# A nanobody on the helices of a phosphate transport regulator

The starting design is a 124-residue nanobody that sets its three binding loops, CDR1 to CDR3, against a helical face of a putative phosphate transport regulator from Thermotogota. Every structure and effect on binding described here is a prediction model's presumably reasonable guess, and none has been measured.

Target sequence: MPRLIDKLFPKESPLRLLKEHADLVLKASSYLPEALELYFEGDLKKITVMSKEVEELERQADDIKARIRASYMKLKFVYFEKSDLMTILHKADSVIDGVDDVLKILQMNSVEGLEKTDIPKNFISLGEDSFKSVQLMHDLIKTLLDIVESSFAPKEIGKEVKEIDELENYEFDTDVRSVELGKMLYAQKNRMNPVDILYLEKLTTTISDIADSAENVAEAILMVIKS

Starting nanobody: EVQLVESGGGLVQPGGSLRLSCAASGFTFNNNFYIGWVRRAPGKGEELVARIQIFGGRTSYADSVKGRFTISADISKNTAYLQMNSLRVEDTAVYYCAKSTRLLLRRDVEADYWGQGTLVTVSS

Computed backbone of the complex, before any changes:
């Protein structure tokens, strides 16, 4: 059955479209753990297929962005400032851009000799951390819709604040794992080609930047609900 | 308390079919986690035969079972399934359901929770 917000805020509303954009971002980010597993198993053909699937999701997200811009320009009555909505959208879009970047980086170079180390398992865990951060971001955007539907009910605002705190704490834990992975990479400095270390460091930061982008969405939402 | 309860094992002739179920309690199928089926044959180590990412429904299979086994999940019943077709004698094993918030790796399965297992015997 359609929800009350669907009847009051049809699918062409900017905030409903923001949720649809976030659905695509979440779906793209769900590829991260398996893409990293396939990379360390050497199955680059499947990574190429995944990269094309993420490109299609990105194209769909771009279409929604255009519809949000068009819809928002026509509204006489808006829930909050146009610039605030566009800031949230821009930061959420950085998340799917980051996922696309990871998949492209995985296709650039092959690193041998890591099977006896914990490096692959920790990369996969970092990818899962970033995916979880995007899931928490998606929850924030969904709760933002609930806030508007309830005419800014204190209960819904309180829920959003708690969810923002959860994402910020989770992003902190992701940063700790990224540092641990960096230490594992430098521990290989006497065994491993320095170019491969630099490549894996770039991969590490690109993955962890996805979680940071999700936290940036949380910050943007917090500024909206506190005003 | 998280619990996984497997059922559907038994004796079957080669070429036959079985469907295993993994009923979950203590959590719901509404978050990012993985359910997998791991088997231990007599005198052999663990093999991850199938896994499903609950969010998105993506599945993967061991080469030894690809095309014959299908993993699925029913969110409304909080249950995962393994449909096993064209069974072979070498499929004889104890089958375990596993749940993890981390990807269930093919080479080194580490799961947060394991079921008790259900025996599948394939013989003439």
């Amino acid at each position: 059955m359609p929800r009350l917000i669907d009847k009051l805020f049809p699918k062409e509303s900017p905030l409903r479209l923001l949720k649809e954009h976030a659905d695509l971002v979440l779906k793209a980010s769900s590829y991260l753990p398996e893409a990293l597993e396939l990379y360390f198993e050497g199955d680059l053909k499947k990574i190429t297929v995944m990269s094309k699937e993420v490109e299609e999701l990105e194209r769909q997200a771009d279409d929604i962005k255009a519809r949000i811009r068009a819809s928002y320009m026509k509204l006489k009555f808006v829930y909050f400032e146009k610039s605030d909505l566009m800031t949230i959208l821009h930061k959420a879009d950085s998340v799917i851009d980051g996922v696309d970047d990871v998949l492209k980086i995985l296709q650039m170079n092959s690193v041998e000799g890591l099977e006896k180390t914990d490096i692959p398992k920790n990369f996969i865990s970092l990818g899962e951390d970033s995916f979880k951060s995007v899931q928490l971001m998606h929850d924030l955007i969904k709760t933002l819709l609930d806030i508007v539907e309830s005419s800014f009910a204190p209960k819904e605002i309180g829920k959003e604040v708690k969810e923002i705190d959860e994402l910020e704490n989770y992003e902190f834990d992701t940063d700790v794992r990224s540092v641990e992975l960096g230490k594992m990479l430098y521990a290989q400095k006497n065994r491993m080609n320095p170019v491969d270390i630099l490549y894996l460091e770039k991969l590490t930061t690109t993955i962890s930047d996805i979680a940071d982008s999700a936290e940036n969405v949380a910050e943007a939402i917090l500024m909206v609900i506190k005003s | 308390e998280v619990q996984l309860v497997e059922s559907g094992g038994g004796l079957v002739q080669p070429g036959g079919s079985l469907r295993l179920s993994c009923a979950a309690s203590g959590f719901t199928f509404n978050n990012n986690f993985y359910i997998g089926w791991v088997r231990r044959a007599p005198g052999k180590g663990e093999e991850l035969v199938a896994r499903i990412q609950i969010f998105g429904g993506r599945t993967s299979y061991a080469d030894s079972v690809k095309g014959r086994f299908t993993i699925s999940a029913d969110i409304s019943k909080n249950t995962a399934y393994l449909q096993m077709n064209s069974l072979r004698v070498e499929d004889t094993a104890v089958y375990y359901c596993a749940k993890s918030t981390r990807l269930l790796l093919r080479r080194d399965v580490e799961a947060d929770y394991w079921g008790q297992g259900t025996l599948v015997t394939v013989s003439s």

Numbering runs sequentially along each chain, without an antibody scheme. In CDR2, Phe55 rests on the target's Leu26, Lys27 and Ser30, while Arg51 and Arg58 form salt bridges with target Glu37 and Glu34, respectively. In CDR1, Asn32 touches target Phe131. CDR3 lays Leu103 and Leu105 against the target's Glu37 and Ile124, flanked by salt bridges from Arg102 to target Glu128 and Asp129 and from Arg106 to target Glu41.

Each variant is built on, and compared with, the best design so far, called the parent sequence.

## CDR2 and CDR3 across the helical face

The first variant combines G56Q, L105R and R106K, and the predicted effect is positive. Gln56 reaches target Lys27, where glycine had no stable contact. Arg105 keeps target Ile124 and trades Glu37 for Lys121, despite their like charges. Lys106 retains the salt bridge to target Glu41 and adds a backbone hydrogen bond to Glu37. No single substitution can take the credit, and all three carry forward.

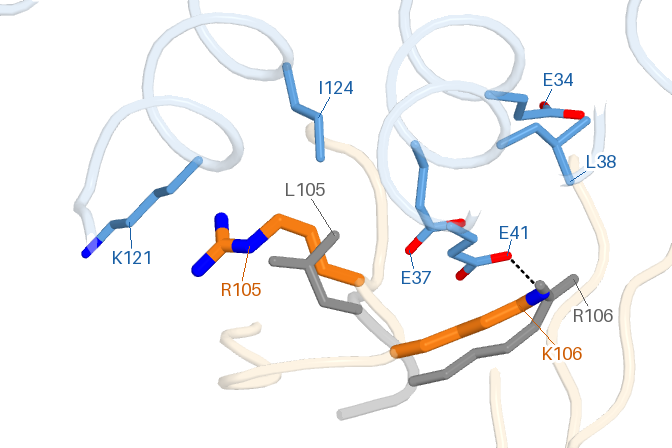
R106K and L105R near target Glu37, Glu41, Lys121 and Ile124, with old side chains gray, new ones orange and target residues blue. The close-ups each come from a single predicted structure, whose polar contacts are dashed; the text goes by what most predictions agree on, which may be fewer bonds.

N32W, Q53R and F55I together come out far behind in the prediction. Trp32 gives up asparagine's hydrogen bond to target Gln135 and lies against Leu26, Ser30 and Phe131, the last of which binder Arg53 also meets. Ile55 keeps none of phenylalanine's packing, and Gln56 leaves target Lys27. The larger side chains may be displacing CDR2 from its patch.

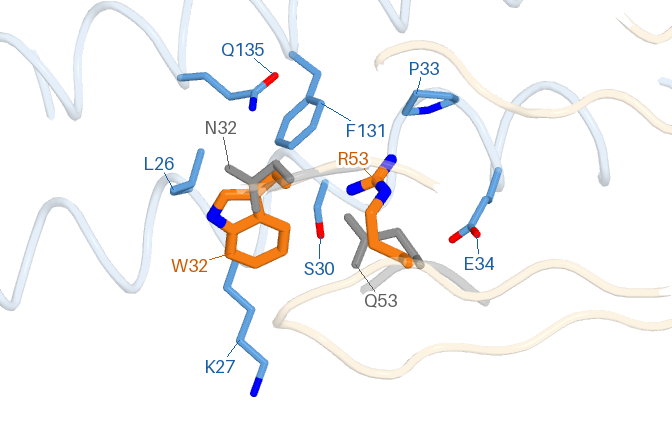
N32W and Q53R beside target Leu26, Ser30, Phe131 and Gln135.

Combining R51H, Q53Y and L103K is predicted to be very damaging. The model cannot place this variant reliably, so only the old contacts offer clues. Gln53 merely grazes the target in the parent sequence, but Arg51 pairs with target Glu37 and Leu103 covers Pro33 and Glu37. Losing either could be costly.

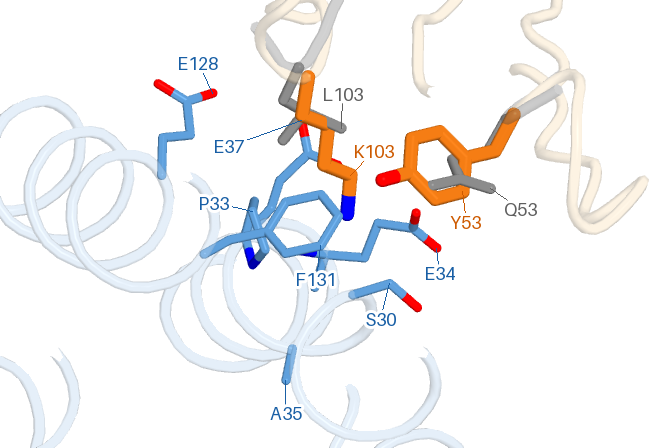
L103K and Q53Y laid onto the parent's pose, near target Ser30, Pro33, Glu37 and Phe131.

With F33D, F55L and K106R, the design comes out ahead in the prediction. Binder position 33 has no lasting contact before or after, and Leu55 keeps only target Leu26. Arg106 forms salt bridges with both Glu37 and Glu41 of the target, where lysine bridged only Glu41. Arginine's broad charged group suits neighboring carboxylates and may explain the gain, though it is not tested alone. This becomes the parent sequence.

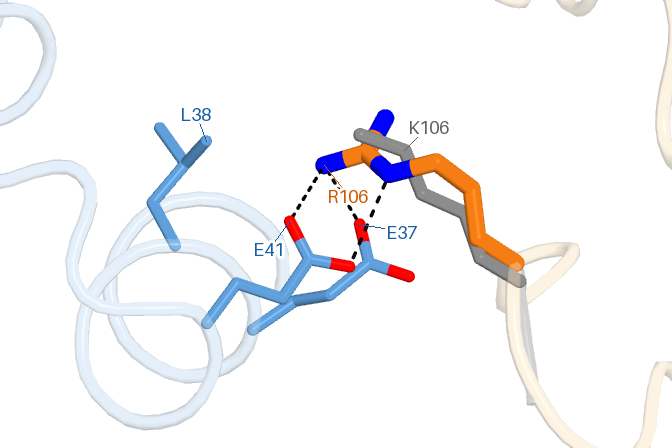
K106R facing target Glu37, Leu38 and Glu41.

Q56G alone is predicted to be tolerated, with essentially no change. Glycine loses glutamine's hydrogen bonds to target Ser30 and the Lys27 backbone. New links from binder Gln53 to the target's Ser30 backbone and from Arg51 to target Glu34 may compensate. The parent sequence keeps Gln56.

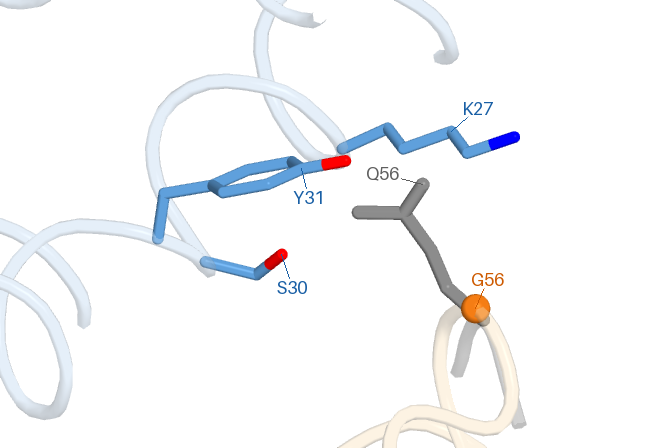
Q56G next to target Lys27, Ser30 and Tyr31.

## The central patch and its CDR2 edge

For N32S, Y34R and L103H, the predicted effect is strongly negative. Ser32 only brushes target Gln135, and Arg34 exchanges tyrosine's hydrogen bond to target Glu34 for a salt bridge to Glu128. His103 still touches target Pro33 but lacks leucine's backbone hydrogen bond to Glu128. The variant gains salt bridges and still falls back, which suggests that fit at the center matters more than added charge pairs.

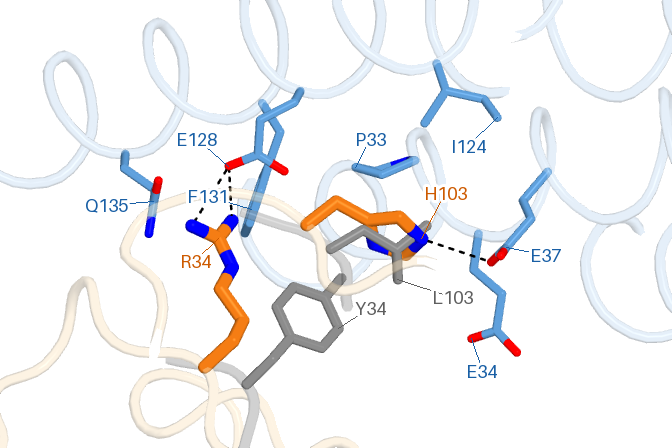
L103H and Y34R among target Pro33, Glu34, Glu37, Glu128 and Phe131.

The single substitution L55D is predicted to be severely damaging, and no dependable binding arrangement emerges. Leu55 makes a nonpolar contact with target Leu26. Aspartate probably fails here because burying a charge against a hydrocarbon side chain strips away its water with little in return.

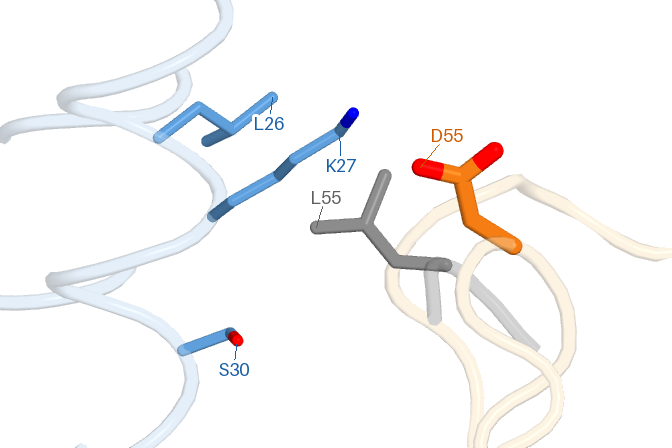
L55D superimposed on the parent's pose, beside target Leu26, Lys27 and Ser30.

A variant carrying L55V, R102Y and L103T also lands far behind in the prediction, with its position on the target uncertain. Tyrosine cannot reproduce Arg102's salt bridges to target Glu128 and Asp129. Valine and threonine are shorter than the leucines they replace and may fit less well against target Leu26 and Pro33.

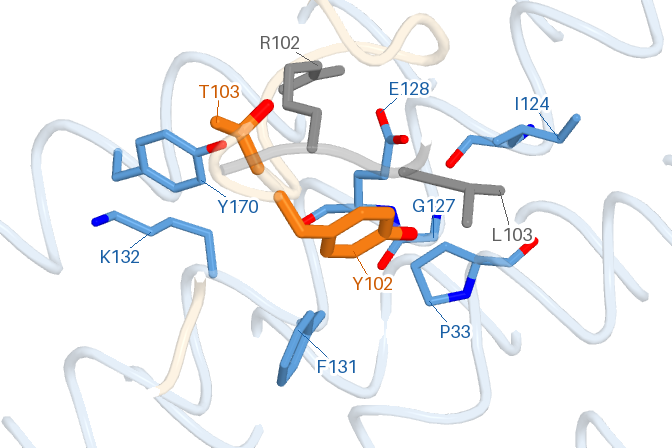
R102Y and L103T overlaid on the parent's pose, near target Pro33, Ile124, Glu128 and Phe131.

I54L, in CDR2, is predicted to be advantageous and joins the parent sequence. Neither side chain holds a contact with the target. Next door, Leu55 gains packing against target Lys27, while Gln56 loses its hydrogen bond to that residue's backbone. These contacts do not clearly explain the gain, though the different branching may help the loop settle.

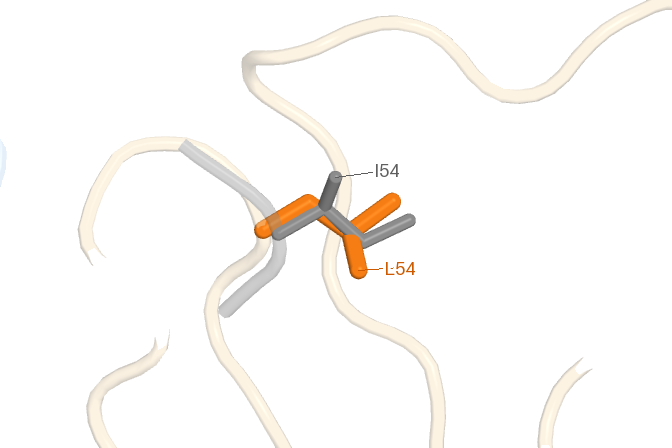
I54L, with no target residue close enough to be drawn.

Together, Q53W, Q56D and R106Y have a large negative predicted effect. Trp53 settles against target Ser30 and Phe131, and Asp56 pairs with target Lys27. However, Tyr106 loses the salt bridges to target Glu37 and Glu41, and binder Tyr34 lets go of target Glu34. Weaker pairing with these glutamates is a plausible cause.

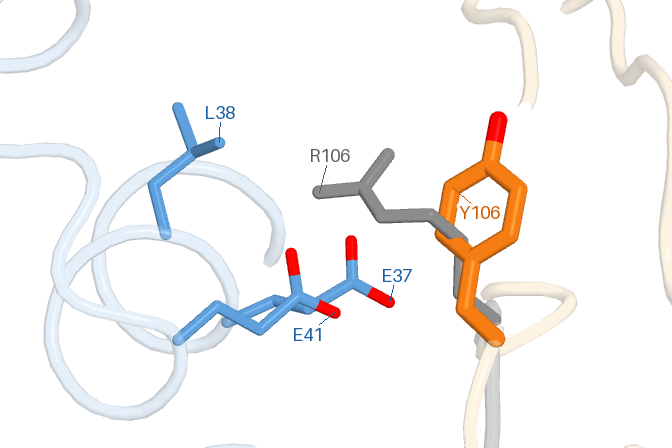
R106Y beside target Glu37, Leu38 and Glu41.

The prediction puts L55M, Q56I and L103T far behind the parent sequence. Met55 still reaches target Leu26 but leaves Lys27, and the Ile56 side chain cannot hydrogen bond to target Ser30. Thr103 preserves the backbone bond to target Glu128 yet no longer covers Glu34 and Glu37. Leucine's reach may matter here, although the substitutions cannot be separated.

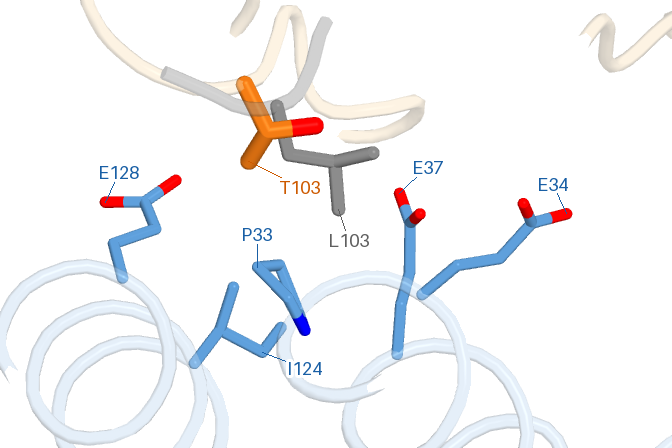
L103T surrounded by target Pro33, Glu34, Glu37, Ile124 and Glu128.

## The arginines around the center

Q56G, R105S and V109I are predicted to be damaging as a set. Gly56 drops the contacts with target Lys27 and Ser30, and position 109 makes no stable contact either way. Ser105 hydrogen bonds to target Glu37 but abandons Lys121 and Ile124. Since Q56G was tolerated in an earlier parent, the shortened side chain at 105 is a reasonable suspect.

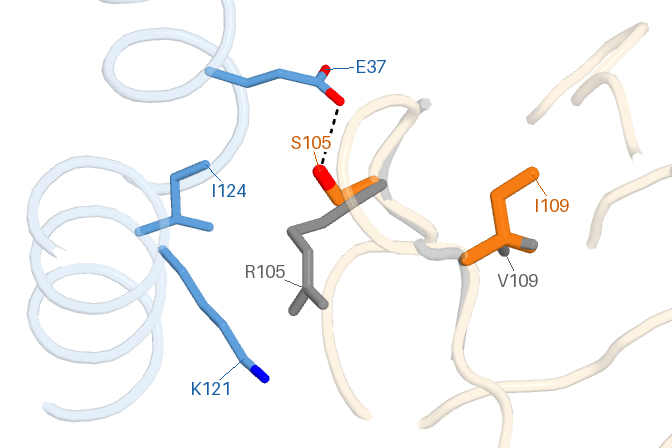
R105S and V109I with target Glu37, Lys121 and Ile124.

On its own, R58S comes out behind in the prediction. Arg58 hydrogen bonds to target Ser30, lies against Tyr31 and forms a salt bridge with Glu34. Serine manages only a hydrogen bond to that glutamate, so the position appears to benefit from both length and positive charge.

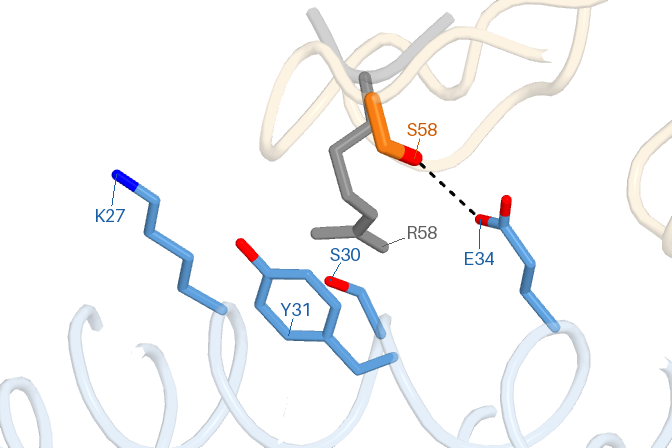
R58S near target Ser30, Tyr31 and Glu34.

The predicted effect of Q56G, R102F and R106L is negative. Gly56 again loses its contacts, and Phe102 only skims target Glu128, which arginine rests against. Leu106 keeps the backbone hydrogen bond to target Glu37 and touches both Glu37 and Glu41, but cannot balance their charge. That probably contributes to the decline.

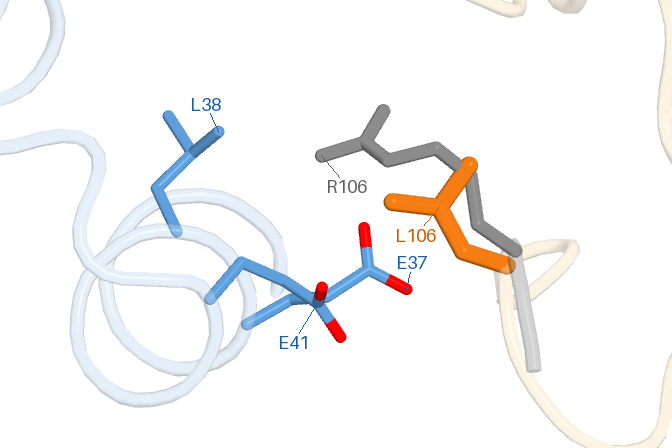
R106L alongside target Glu37, Leu38 and Glu41.

D33N, R105I and D108S are together predicted to be highly damaging. Binder positions 33 and 108 have no persistent contact before or after. Ile105 keeps target Ile124 but loses Lys121, and binder Tyr34 separates from target Glu34. These modest changes do not readily account for so large a drop.

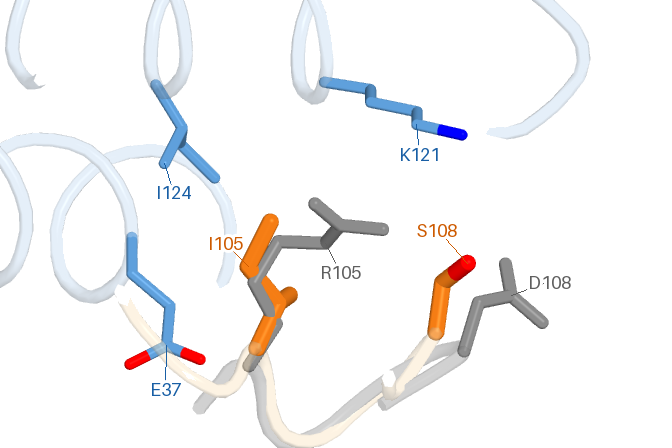
R105I and D108S with target Glu37, Lys121 and Ile124.

## The interface as a whole

The best design carries F33D, I54L, F55L, G56Q and L105R, with position 106 back at its original arginine. It comes out far ahead of the start in the prediction, and its interface is modelled with confidence.

Final nanobody: EVQLVESGGGLVQPGGSLRLSCAASGFTFNNNDYIGWVRRAPGKGEELVARIQLLQGRTSYADSVKGRFTISADISKNTAYLQMNSLRVEDTAVYYCAKSTRLLRRRDVEADYWGQGTLVTVSS

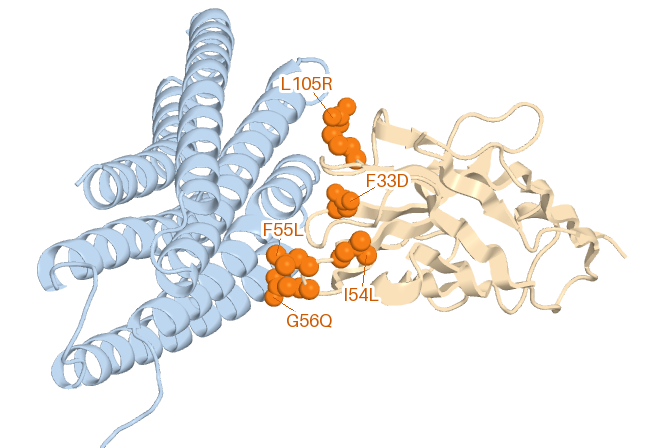
The final complex, with the target pale blue, the binder pale orange and side chains that differ from the start as orange spheres.

The predictions favor a binder that meets the target's Glu34, Glu37 and Glu41 with arginines at positions 58, 51 and 106, supported by a hydrogen bond from binder Tyr34. Of these, only Arg58 is tested alone. They also favor Leu55 against target Leu26, Leu103 over target Pro33, and long side chains at 102 and 105, where arginines reach the target's Glu128 and its Lys121 and Ile124, respectively. Leucine is preferred to isoleucine at binder position 54 even without a target contact, while position 56 accepts glutamine or glycine.

The clearest things to avoid are aspartate at 55 and serine at 58. Combinations that enlarge Gln53, put a polar residue at 103 or remove the positive charge at 105 or 106 also fare poorly in the predictions, even when they create new contacts.